# Reading a nanobody interface on a UPF0033 protein

The starting design is a 126-residue nanobody that sits against strand and helix residues of a UPF0033 domain-containing protein from Chloroflexota. All structures and binding changes here are computed, not measured.

Target, possibly one domain of the protein: MDRRQSDRTYQLIGCPDFLSHRKGIPMALKQLDVRGEICPYPMMKTVQALKKLSPADQGLEVITDHAPALETIPTQAARLGYQATIEETGSPEWRITLTRS

Starting binder: QVQLVESGGGLVQAGGSLRLSCAASGRLSRRASMGWFRQAPGKEREIVGAILSSGYFTYYADSVRGRVTISRDYAQNTVYLQMNSLKPEDTAVYYCAANRRRIIRIGGGEEIYDYWGQGTQVTVSS

Predicted complex (target, then binder):
């Protein structure tokens, strides 16, 4: 059902380019790089970014080199309805993937 | 090829302690992340905790936080689950699991684990 794309307001004139491929958009992960930042900025920026996600966004990938963020970011993200996966990408570097539960 | 073997289960009185071991054999990388799961009779399997491949970060489920500790011995390729202050509700089959990627999922993630042990029974009497 795409009543959200109803043609009342968005389709007054046939502009050929943007109307021909309005099919569903795959959900995407936004990226947030907070390497070099320390408490509280990795967590604060993550929460701010999560609150700005649209319904089309699947979630957020956070890149951090600040080890305390491995505890604080998943904890705060869970309160906003996001599940966390932590991957070791360097030493010290982690990718925290936050997706809607 | 790769095998995970749990040991250390048994019968213990409430308030007691047990240490479970998970020995990896075969060519499982020491860089694998490890998890502990448990399944009580009639319940779904649930995560107990997980440890990153480096050992730098360990996750514990709320139901066991403060009562369990996960540690690794890289030389023997073994992961431990120390359980203290055991309660009858801790009665379950305990499984260790590993993934070759260096990931853990907070709160769950059975699907990210490629290798599973056979399980060891822990029974806590009241």
């Amino acid at each position: 059902m795409d009543r959200r794309q109803s043609d009342r307001t968005y389709q007054l004139i046939g502009c050929p380019d943007f109307l021909s491929h309005r099919k569903g958009i795959p959900m995407a992960l936004k990226q947030l790089d907070v390497r070099g930042e320390i408490c509280p900025y990795p967590m604060m920026k993550t929460v701010q970014a999560l609150k700005k996600l649209s319904p089309a966004d699947q979630g957020l990938e956070v890149i951090t080199d600040h080890a305390p963020a491995l505890e604080t970011i998943p904890t705060q993200a869970a309160r906003l309805g996001y599940q966390a996966t932590i991957e070791e990408t360097g030493s010290p570097e982690w990718r925290i993937t936050l997706t809607r539960s | 090829q790769v095998q995970l073997v749990e040991s250390g289960g048994g019968l213990v009185q409430a308030g007691g302690s047990l240490r479970l071991s998970c020995a990896a054999s075969g060519r499982l990388s020491r860089r694998a992340s490890m998890g502990w799961f448990r399944q009580a009779p009639g319940k779904e399997r649930e995560i107990v905790g997980a440890i990153l491949s480096s050992g730098y970060f360990t996750y514990y489920a709320d139901s066991v936080r403060g009562r369990v500790t996960i540690s690794r011995d890289y030389a023997q390729n073994t992961v431990y689950l120390q359980m203290n202050s055991l309660k009858p509700e801790d009665t379950a089959v305990y499984y260790c699991a590993a993934n070759r990627r260096r990931i853990i999922r907070i709160g769950g993630g059975e699907e990210i684990y490629d290798y599973w042990g056979q399980g060891t029974q822990v029974t806590v009497s009241s």

Numbering is sequential along each chain, without an antibody scheme. The binder's CDR3 runs alongside a target strand, pairing backbones at the target's Ala84, Ile86 and Glu88. From CDR2, Ser53 and Ser54 hydrogen-bond to that same Glu88, while Tyr56 and Phe57 pack against the surrounding surface. Each step mutates the baseline, meaning the best binder so far.

## Step 1: S54D

Ser54 in CDR2 hydrogen-bonds to the target's Glu88. Say we introduce S54D: gain, loss, or no real change in binding?

A predicted gain, and S54D enters the baseline. Asp54 packs against Glu88 and hydrogen-bonds to the target's Trp94. That bond may outweigh the cost of bringing two negative charges together. In CDR3, Ile103 reaches the target's Thr85, while Ile106 loses some packing.

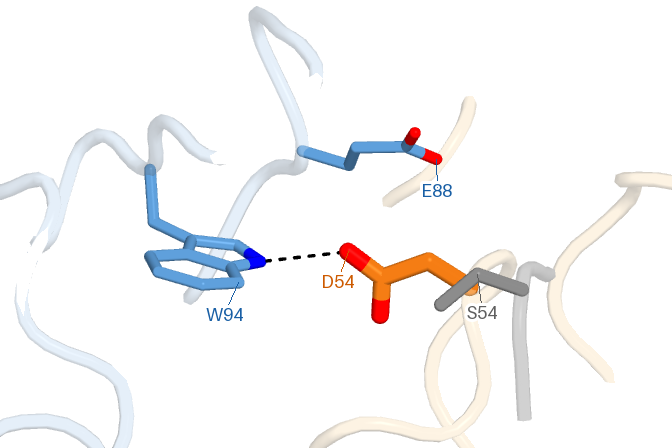
S54D beside the target's Glu88 and Trp94, with the old side chain gray, the new one orange and target residues blue. Dashes in these pictures mark polar contacts in a single prediction; a bond that most other predictions lack is treated as absent in the text.

## Step 2: I103T

Ile103 in CDR3 rests on the target's Thr85 and Glu87. How would you describe the impact of I103T?

Negligible, the model suggests, so the baseline stands. Thr103 keeps only the Glu87 contact. A large hydrophobic group seems unnecessary against these polar neighbors.

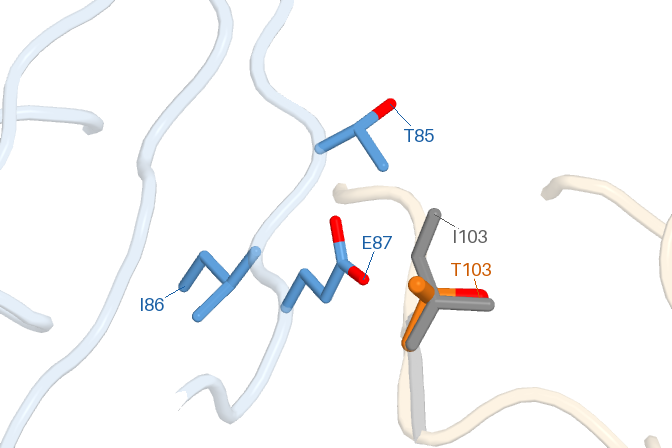
I103T with the target's Thr85, Ile86 and Glu87.

## Step 3: R102Y

Arg102 in CDR3 meets the target's Glu88 through backbone pairing, packing and a salt bridge. Should R102Y bind worse than the baseline?

Yes, far worse by prediction. Tyr102 retains only the backbone bond. A neutral ring cannot form a salt bridge, which probably accounts for much of the loss.

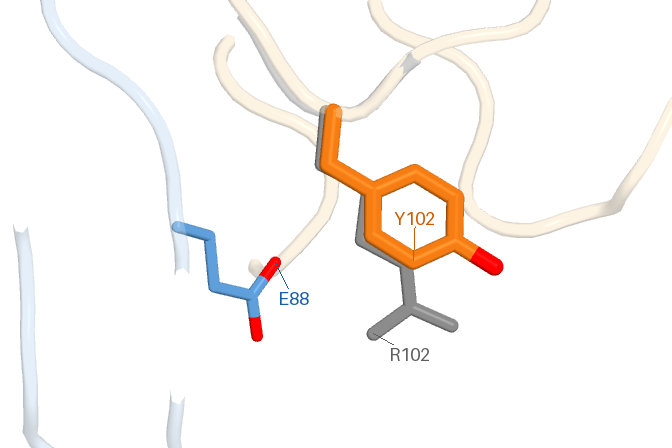
R102Y with the target's Glu88.

## Step 4: S53H+F57M+I104F

Ser53 hydrogen-bonds to the target's Glu88, Phe57 covers its Leu70, Glu71 and Ile86, and Ile104 pairs with the Ile86 backbone. Does S53H+F57M+I104F bring a gain, a loss, or little change?

A large predicted loss. The model cannot place this binder reliably. Two side chains grow and an aromatic ring disappears, but no single mutation can be blamed.

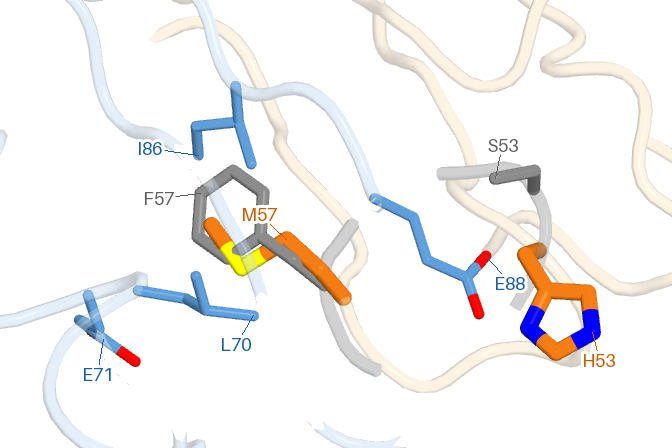
F57M and S53H with the target's Leu70, Glu71, Ile86 and Glu88.

## Step 5: R31Y+Y56I+R102I

In this baseline, Arg31 of CDR1 and Arg102 both form salt bridges with the target's Glu88, and Tyr56 touches its Ala67 and Trp94. What is the impact of R31Y+Y56I+R102I?

Negative, according to the prediction. Ile56 keeps both contacts and Ile102 keeps the backbone bond and packing, but Tyr31 has no stable partner. The binder's Ser53 and Asp54 also lose hydrogen bonds. A new salt bridge from its Arg101 to the target's Glu87 apparently cannot make up for the weakened network around Glu88.

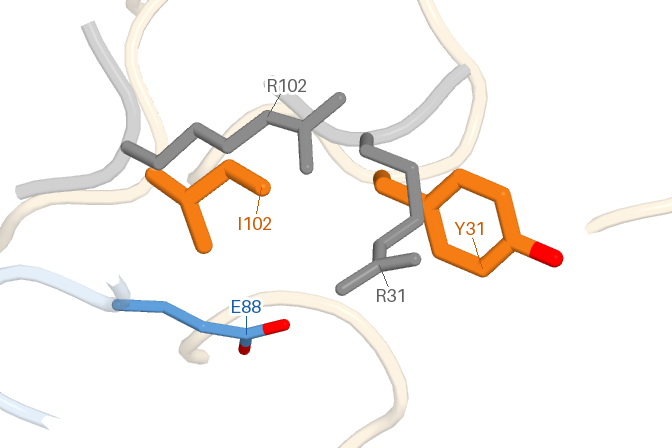
R102I and R31Y with the target's Glu88.

## Step 6: L52G+D54L+F57L

In CDR2, Leu52 touches the target's Ile86, Asp54 contacts Glu88 and Trp94, and Phe57 covers Leu70, Glu71 and Ile86. Would L52G+D54L+F57L bind worse than the baseline?

Yes, the computed binding is much weaker. Gly52 only grazes Glu88, Leu54 loses the Trp94 bond, and Leu57 leaves Glu71. Several CDR2 backbone groups now bond to Glu88, while Arg102 loses its backbone pairing there. The loop seems to rearrange at the expense of the original contacts.

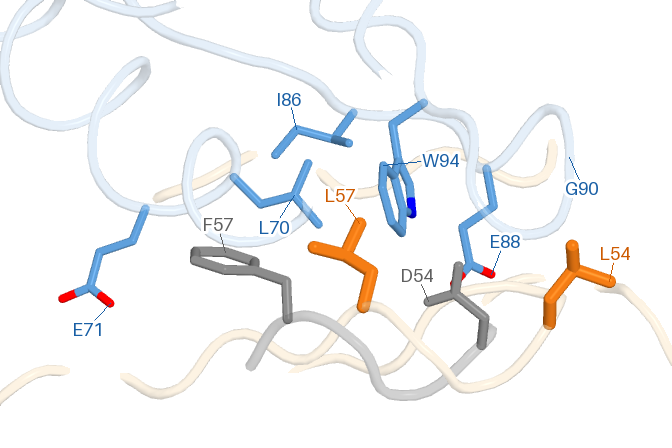
F57L and D54L with the target's Leu70, Glu71, Ile86, Glu88 and Trp94.

## Step 7: F57E

The Phe57 ring lies across the target's Leu70, Glu71 and Ile86. Say we make F57E alone: does binding rise, fall, or hold?

It falls sharply in the model. Glu57 makes no lasting contact, and the binder adopts a different pose. A carboxylate is likely a poor match for two hydrophobic residues and another acid.

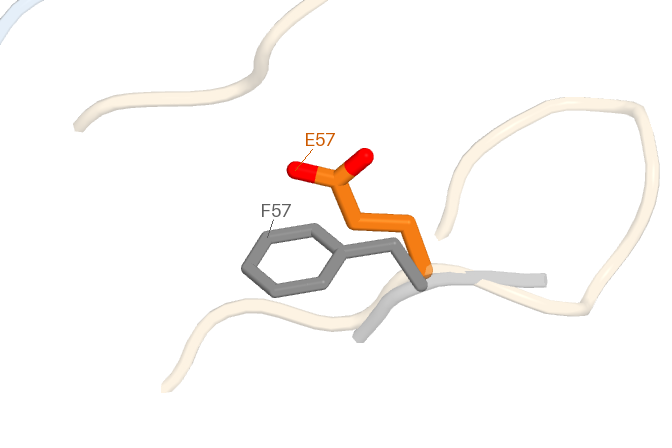
F57E, shown with the two designs superimposed.

## Step 8: R102N

Arg102 engages the target's Glu88 with both backbone and side chain. How would you rate R102N?

Unfavorable, by prediction. Asn102 hydrogen-bonds to Glu88 but lacks the salt bridge and backbone pairing. Like tyrosine, it is neutral, which suggests that charge matters here. Its loss is the smaller of the two, perhaps helped by Ile106 regaining the target's Pro74 and Ile86.

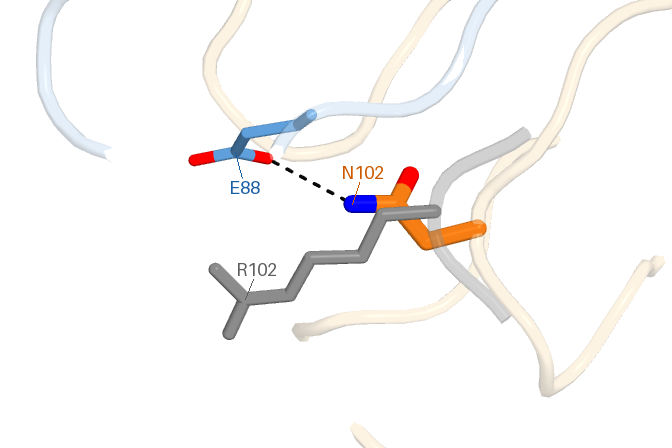
R102N with the target's Glu88.

## Step 9: I103T+R105I+I106L

Along CDR3, Ile103 touches the target's Thr85 and Glu87, Arg105 now only brushes Gln83 through Thr85, and Ile106 packs and pairs with Ala84. Should I103T+R105I+I106L bind worse than the baseline?

No, it is expected to bind better, and all three mutations carry forward. Thr103 makes only light contact, but Ile105 packs on Thr85. Leu106 keeps the Ala84 contacts, reaches Pro74 and Ile86, and adds a backbone hydrogen bond with Gln83. Since I103T alone changed little, the gain plausibly comes from closer packing at 105, 106 or both.

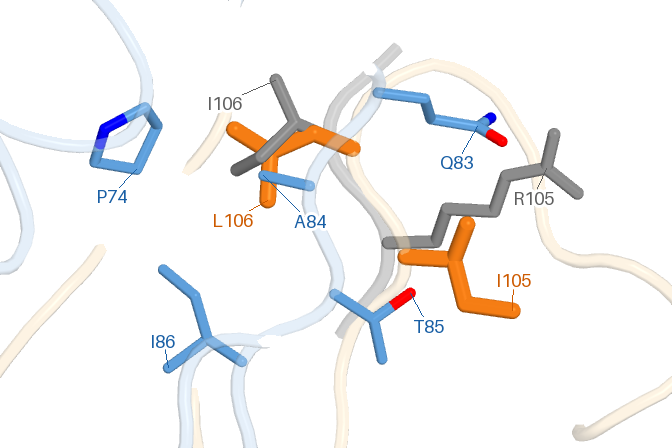
I106L and R105I with the target's Pro74 and Gln83 through Ile86.

## Step 10: Y56M+R102Y+I104A

Tyr56 rests on the target's Ala67 and Trp94, Arg102 holds its Glu88, and Ile104 pairs with its Ile86. With Y56M+R102Y+I104A, is there a gain, a loss, or neither?

A large computed loss, with no dependable pose. R102Y was already costly alone, so the contributions of the other two remain unclear.

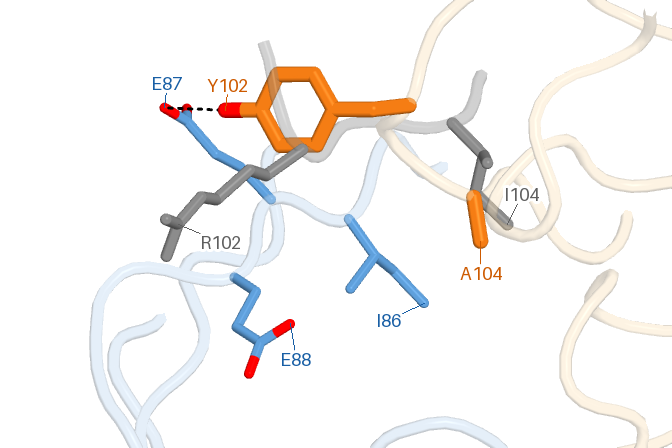
R102Y and I104A with the target's Ile86, Glu87 and Glu88.

## Step 11: D54S

Asp54 sits against the target's Glu88 and hydrogen-bonds to its Trp94. What effect does D54S have on the current baseline?

A negative one, the model predicts. Ser54 bonds to Glu88 again, but the Trp94 bond goes, as does the binder's Tyr56 contact with the target's Ala67. This agrees with step 1: aspartate appears preferable despite the neighboring acid.

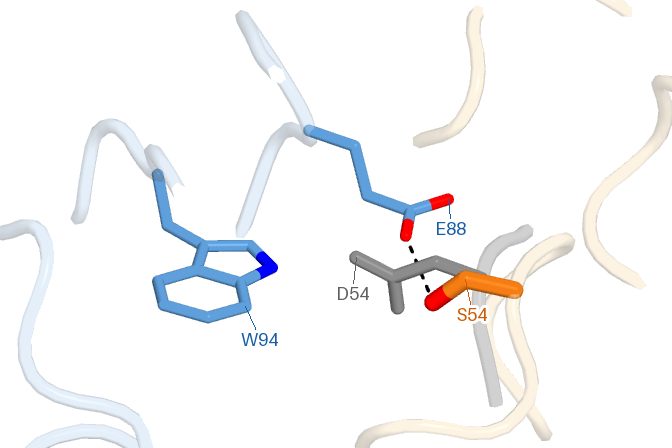
D54S with the target's Glu88 and Trp94.

## Step 12: R30S

Arg30 in CDR1 has no persistent contact with the target. Would R30S bind worse?

No, predicted binding is about the same, and the baseline is unchanged. Ser30 finds no steady partner either, so this position probably contributes little.

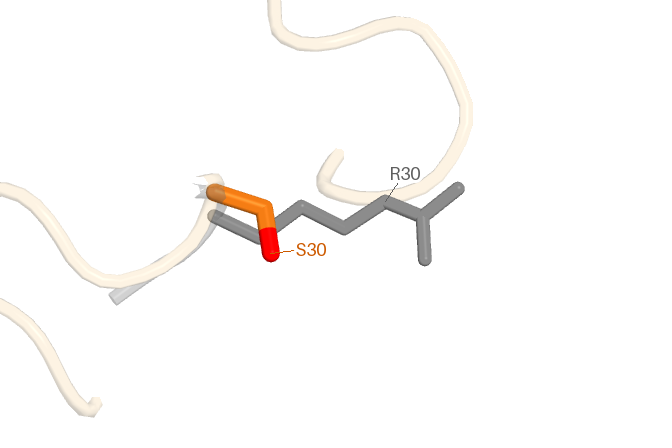
The R30S site in the binder.

## Step 13: I104R

Ile104 in CDR3 pairs its backbone with the target's Ile86. Say we introduce I104R: gain, loss, or no real change?

A large predicted loss, with no reliable placement of the binder. Arginine can make the same backbone bond, so the contacts alone do not explain this. Isoleucine, hydrophobic and branched near the backbone, may help hold the loop in a strand-like shape.

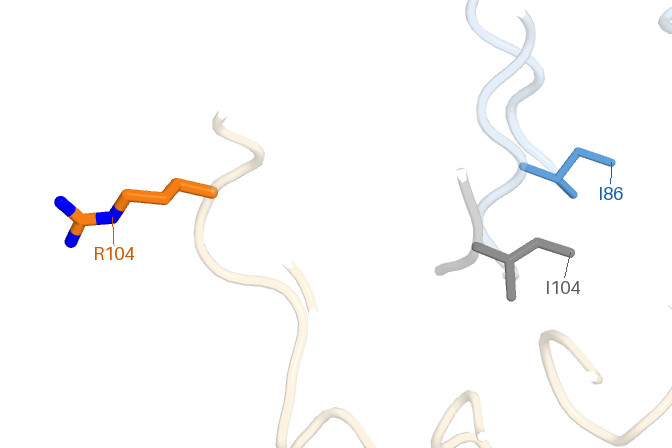
I104R beside the target's Ile86, with the two designs superimposed.

## Step 14: L52I+D54Y+F57I

Leu52 and Phe57 share the target's Ile86, Phe57 also covers Leu70 and Glu71, and Asp54 contacts Glu88 and Trp94. How would you describe the impact of L52I+D54Y+F57I?

Strongly negative in the model, which settles on no trustworthy pose. Removing the aspartate and the Phe57 ring are both plausible causes, but the effects cannot be separated.

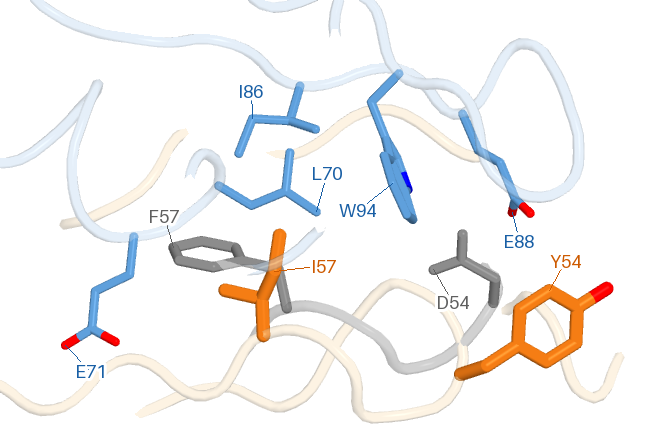
F57I and D54Y with the target's Leu70, Glu71, Ile86, Glu88 and Trp94.

## Step 15: L106P

Leu106 in CDR3 packs against the target's Pro74, Ala84 and Ile86, with backbone bonds involving Gln83 and Ala84. Should L106P bind worse than the baseline?

Yes, it is predicted to. Pro106 keeps only the Ile86 contact. Proline has no backbone NH to donate and less reach than leucine, which likely costs both pairing and packing.

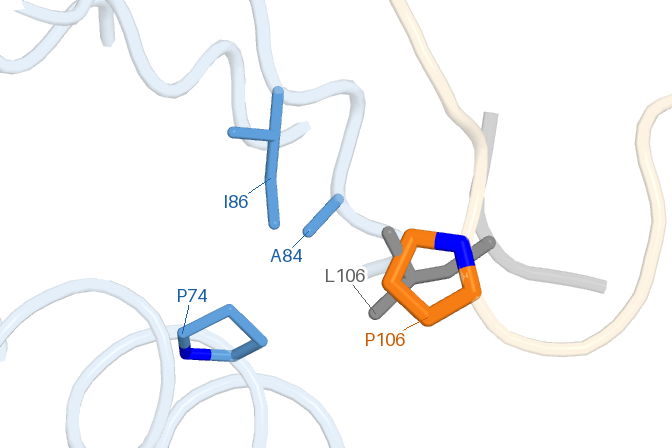
L106P with the target's Pro74, Ala84 and Ile86.

## Step 16: I104N

Ile104 meets the target through its backbone bond with Ile86. Does I104N give a gain, a loss, or little change?

A large computed loss, and again the pose is uncertain. Asparagine is close to isoleucine in size, so excess bulk is an unlikely explanation. Both single substitutions fit a need for a hydrophobic, strand-favoring residue.

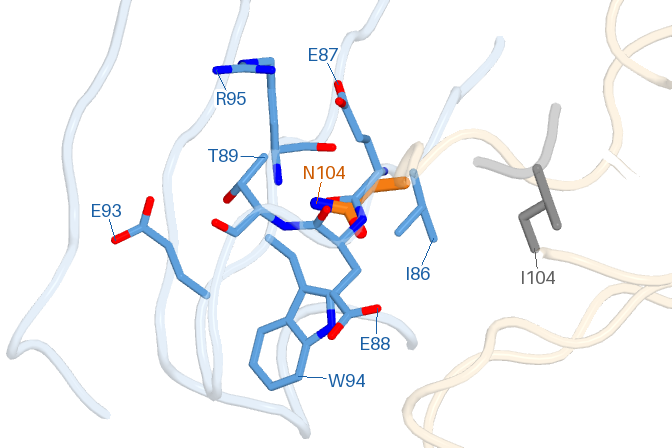
I104N near the target's Ile86, Glu87, Glu88 and Trp94, with the two designs superimposed.

## Step 17: D54N

Asp54 bonds to the target's Trp94 while lying close to the negative charge of Glu88. What is the impact of D54N?

Strongly negative, by prediction. Asn54 keeps no stable target contact, although it has a similar shape and removes the repulsion. The carboxylate may be a better acceptor for Trp94 or help organize the loop. The contacts do not explain why asparagine fares worse than serine.

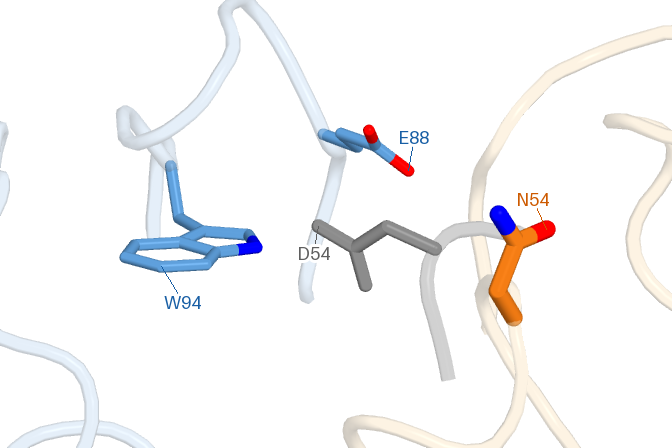
D54N with the target's Glu88 and Trp94.

## Step 18: R31D+L52I+Y56A

Arg31 has no steady target contact in the current baseline. Leu52 touches the target's Ile86, and Tyr56 its Ala67 and Trp94. Would R31D+L52I+Y56A bind worse?

No, modelled binding improves, and this becomes the baseline. Asp31 stays out of contact, Ile52 spans Ile86, Glu87 and Glu88, and Ala56 still touches Trp94. The binder's Asp54 gains a backbone hydrogen bond with Glu88, and its Ile105 reaches the target's Gln83. CDR2 may now sit closer to the strand, though the credit belongs to the combination.

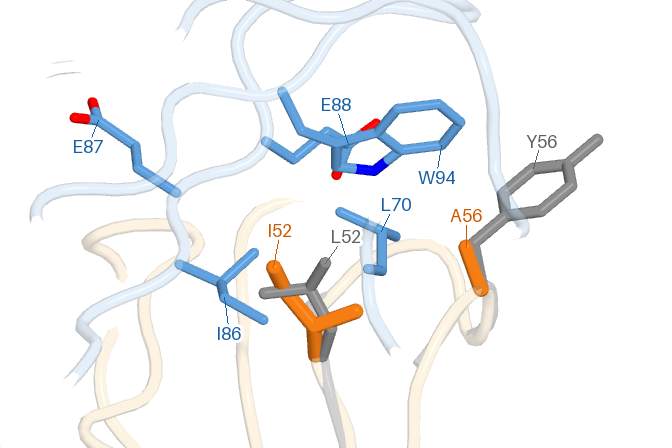
L52I and Y56A with the target's Leu70, Ile86, Glu87, Glu88 and Trp94, the two designs superimposed.

## Step 19: I52L+S53G+I105V

Ile52 lies along the target's Ile86 through Glu88, Ser53 hydrogen-bonds to Glu88, and Ile105 packs on Gln83 and Thr85. Say we make I52L+S53G+I105V: gain, loss, or no real change?

A large predicted loss. Leu52 only skims Ile86 and Trp94, and Gly53 has no hydroxyl to offer Glu88. Val105 keeps both contacts, which points toward the CDR2 mutations without isolating either.

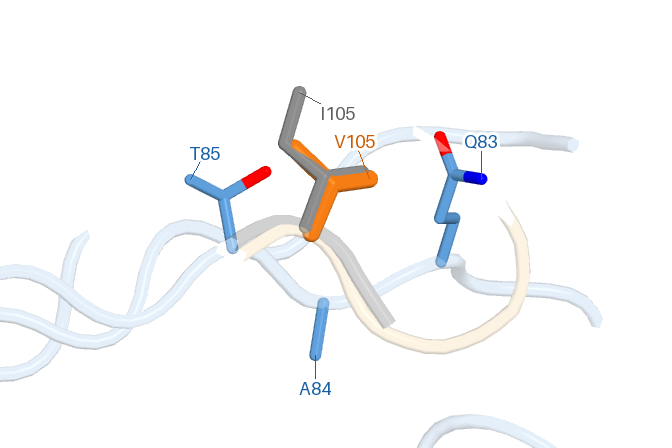
I105V with the target's Gln83, Ala84 and Thr85.

## What this target wants

The best design comes from step 18 and carries R31D+L52I+S54D+Y56A+I103T+R105I+I106L. Its modelled interface is confident, and it is predicted to bind far better than the start.

Final binder: QVQLVESGGGLVQAGGSLRLSCAASGRLSRDASMGWFRQAPGKEREIVGAIISDGAFTYYADSVRGRVTISRDYAQNTVYLQMNSLKPEDTAVYYCAANRRRTIILGGGEEIYDYWGQGTQVTVSS

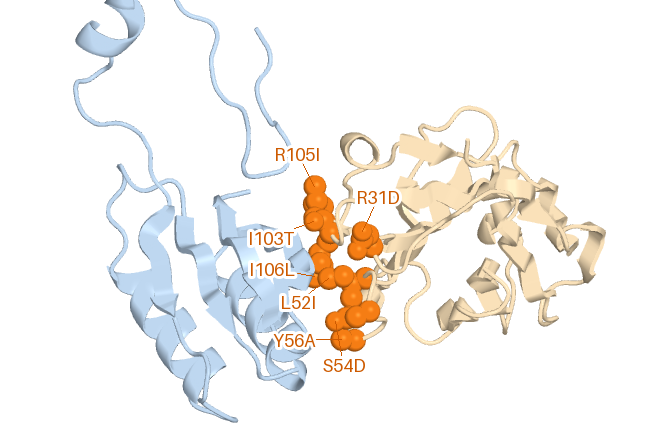
The final complex, with the target pale blue, the binder pale orange and side chains that differ from the start as orange spheres.

The predictions favor a CDR3 that pairs with the target's strand through binder positions 102, 104 and 106. They favor arginine at 102 for the salt bridge to the target's Glu88, and isoleucine at 104, probably for loop shape. Hydrophobic Ile105 and Leu106, introduced together, cover the target's Gln83 through Ile86 and its Pro74.

In CDR2, the predictions favor Phe57 over the target's Leu70, Glu71 and Ile86, and aspartate specifically at 54, bonded to the target's Trp94. The binder's Ile52 packs along the strand and its Ser53 bonds to Glu88, though both were tested only in combinations. Alanine suffices at 56 in the final design, and positions 30 and 103 tolerate the smaller polar residues tried.

The changes to avoid, on this computed evidence, are a neutral residue at 102, a polar or charged one at 104, proline at 106, an acid at 57, and replacing Asp54 merely because it sits beside another negative charge.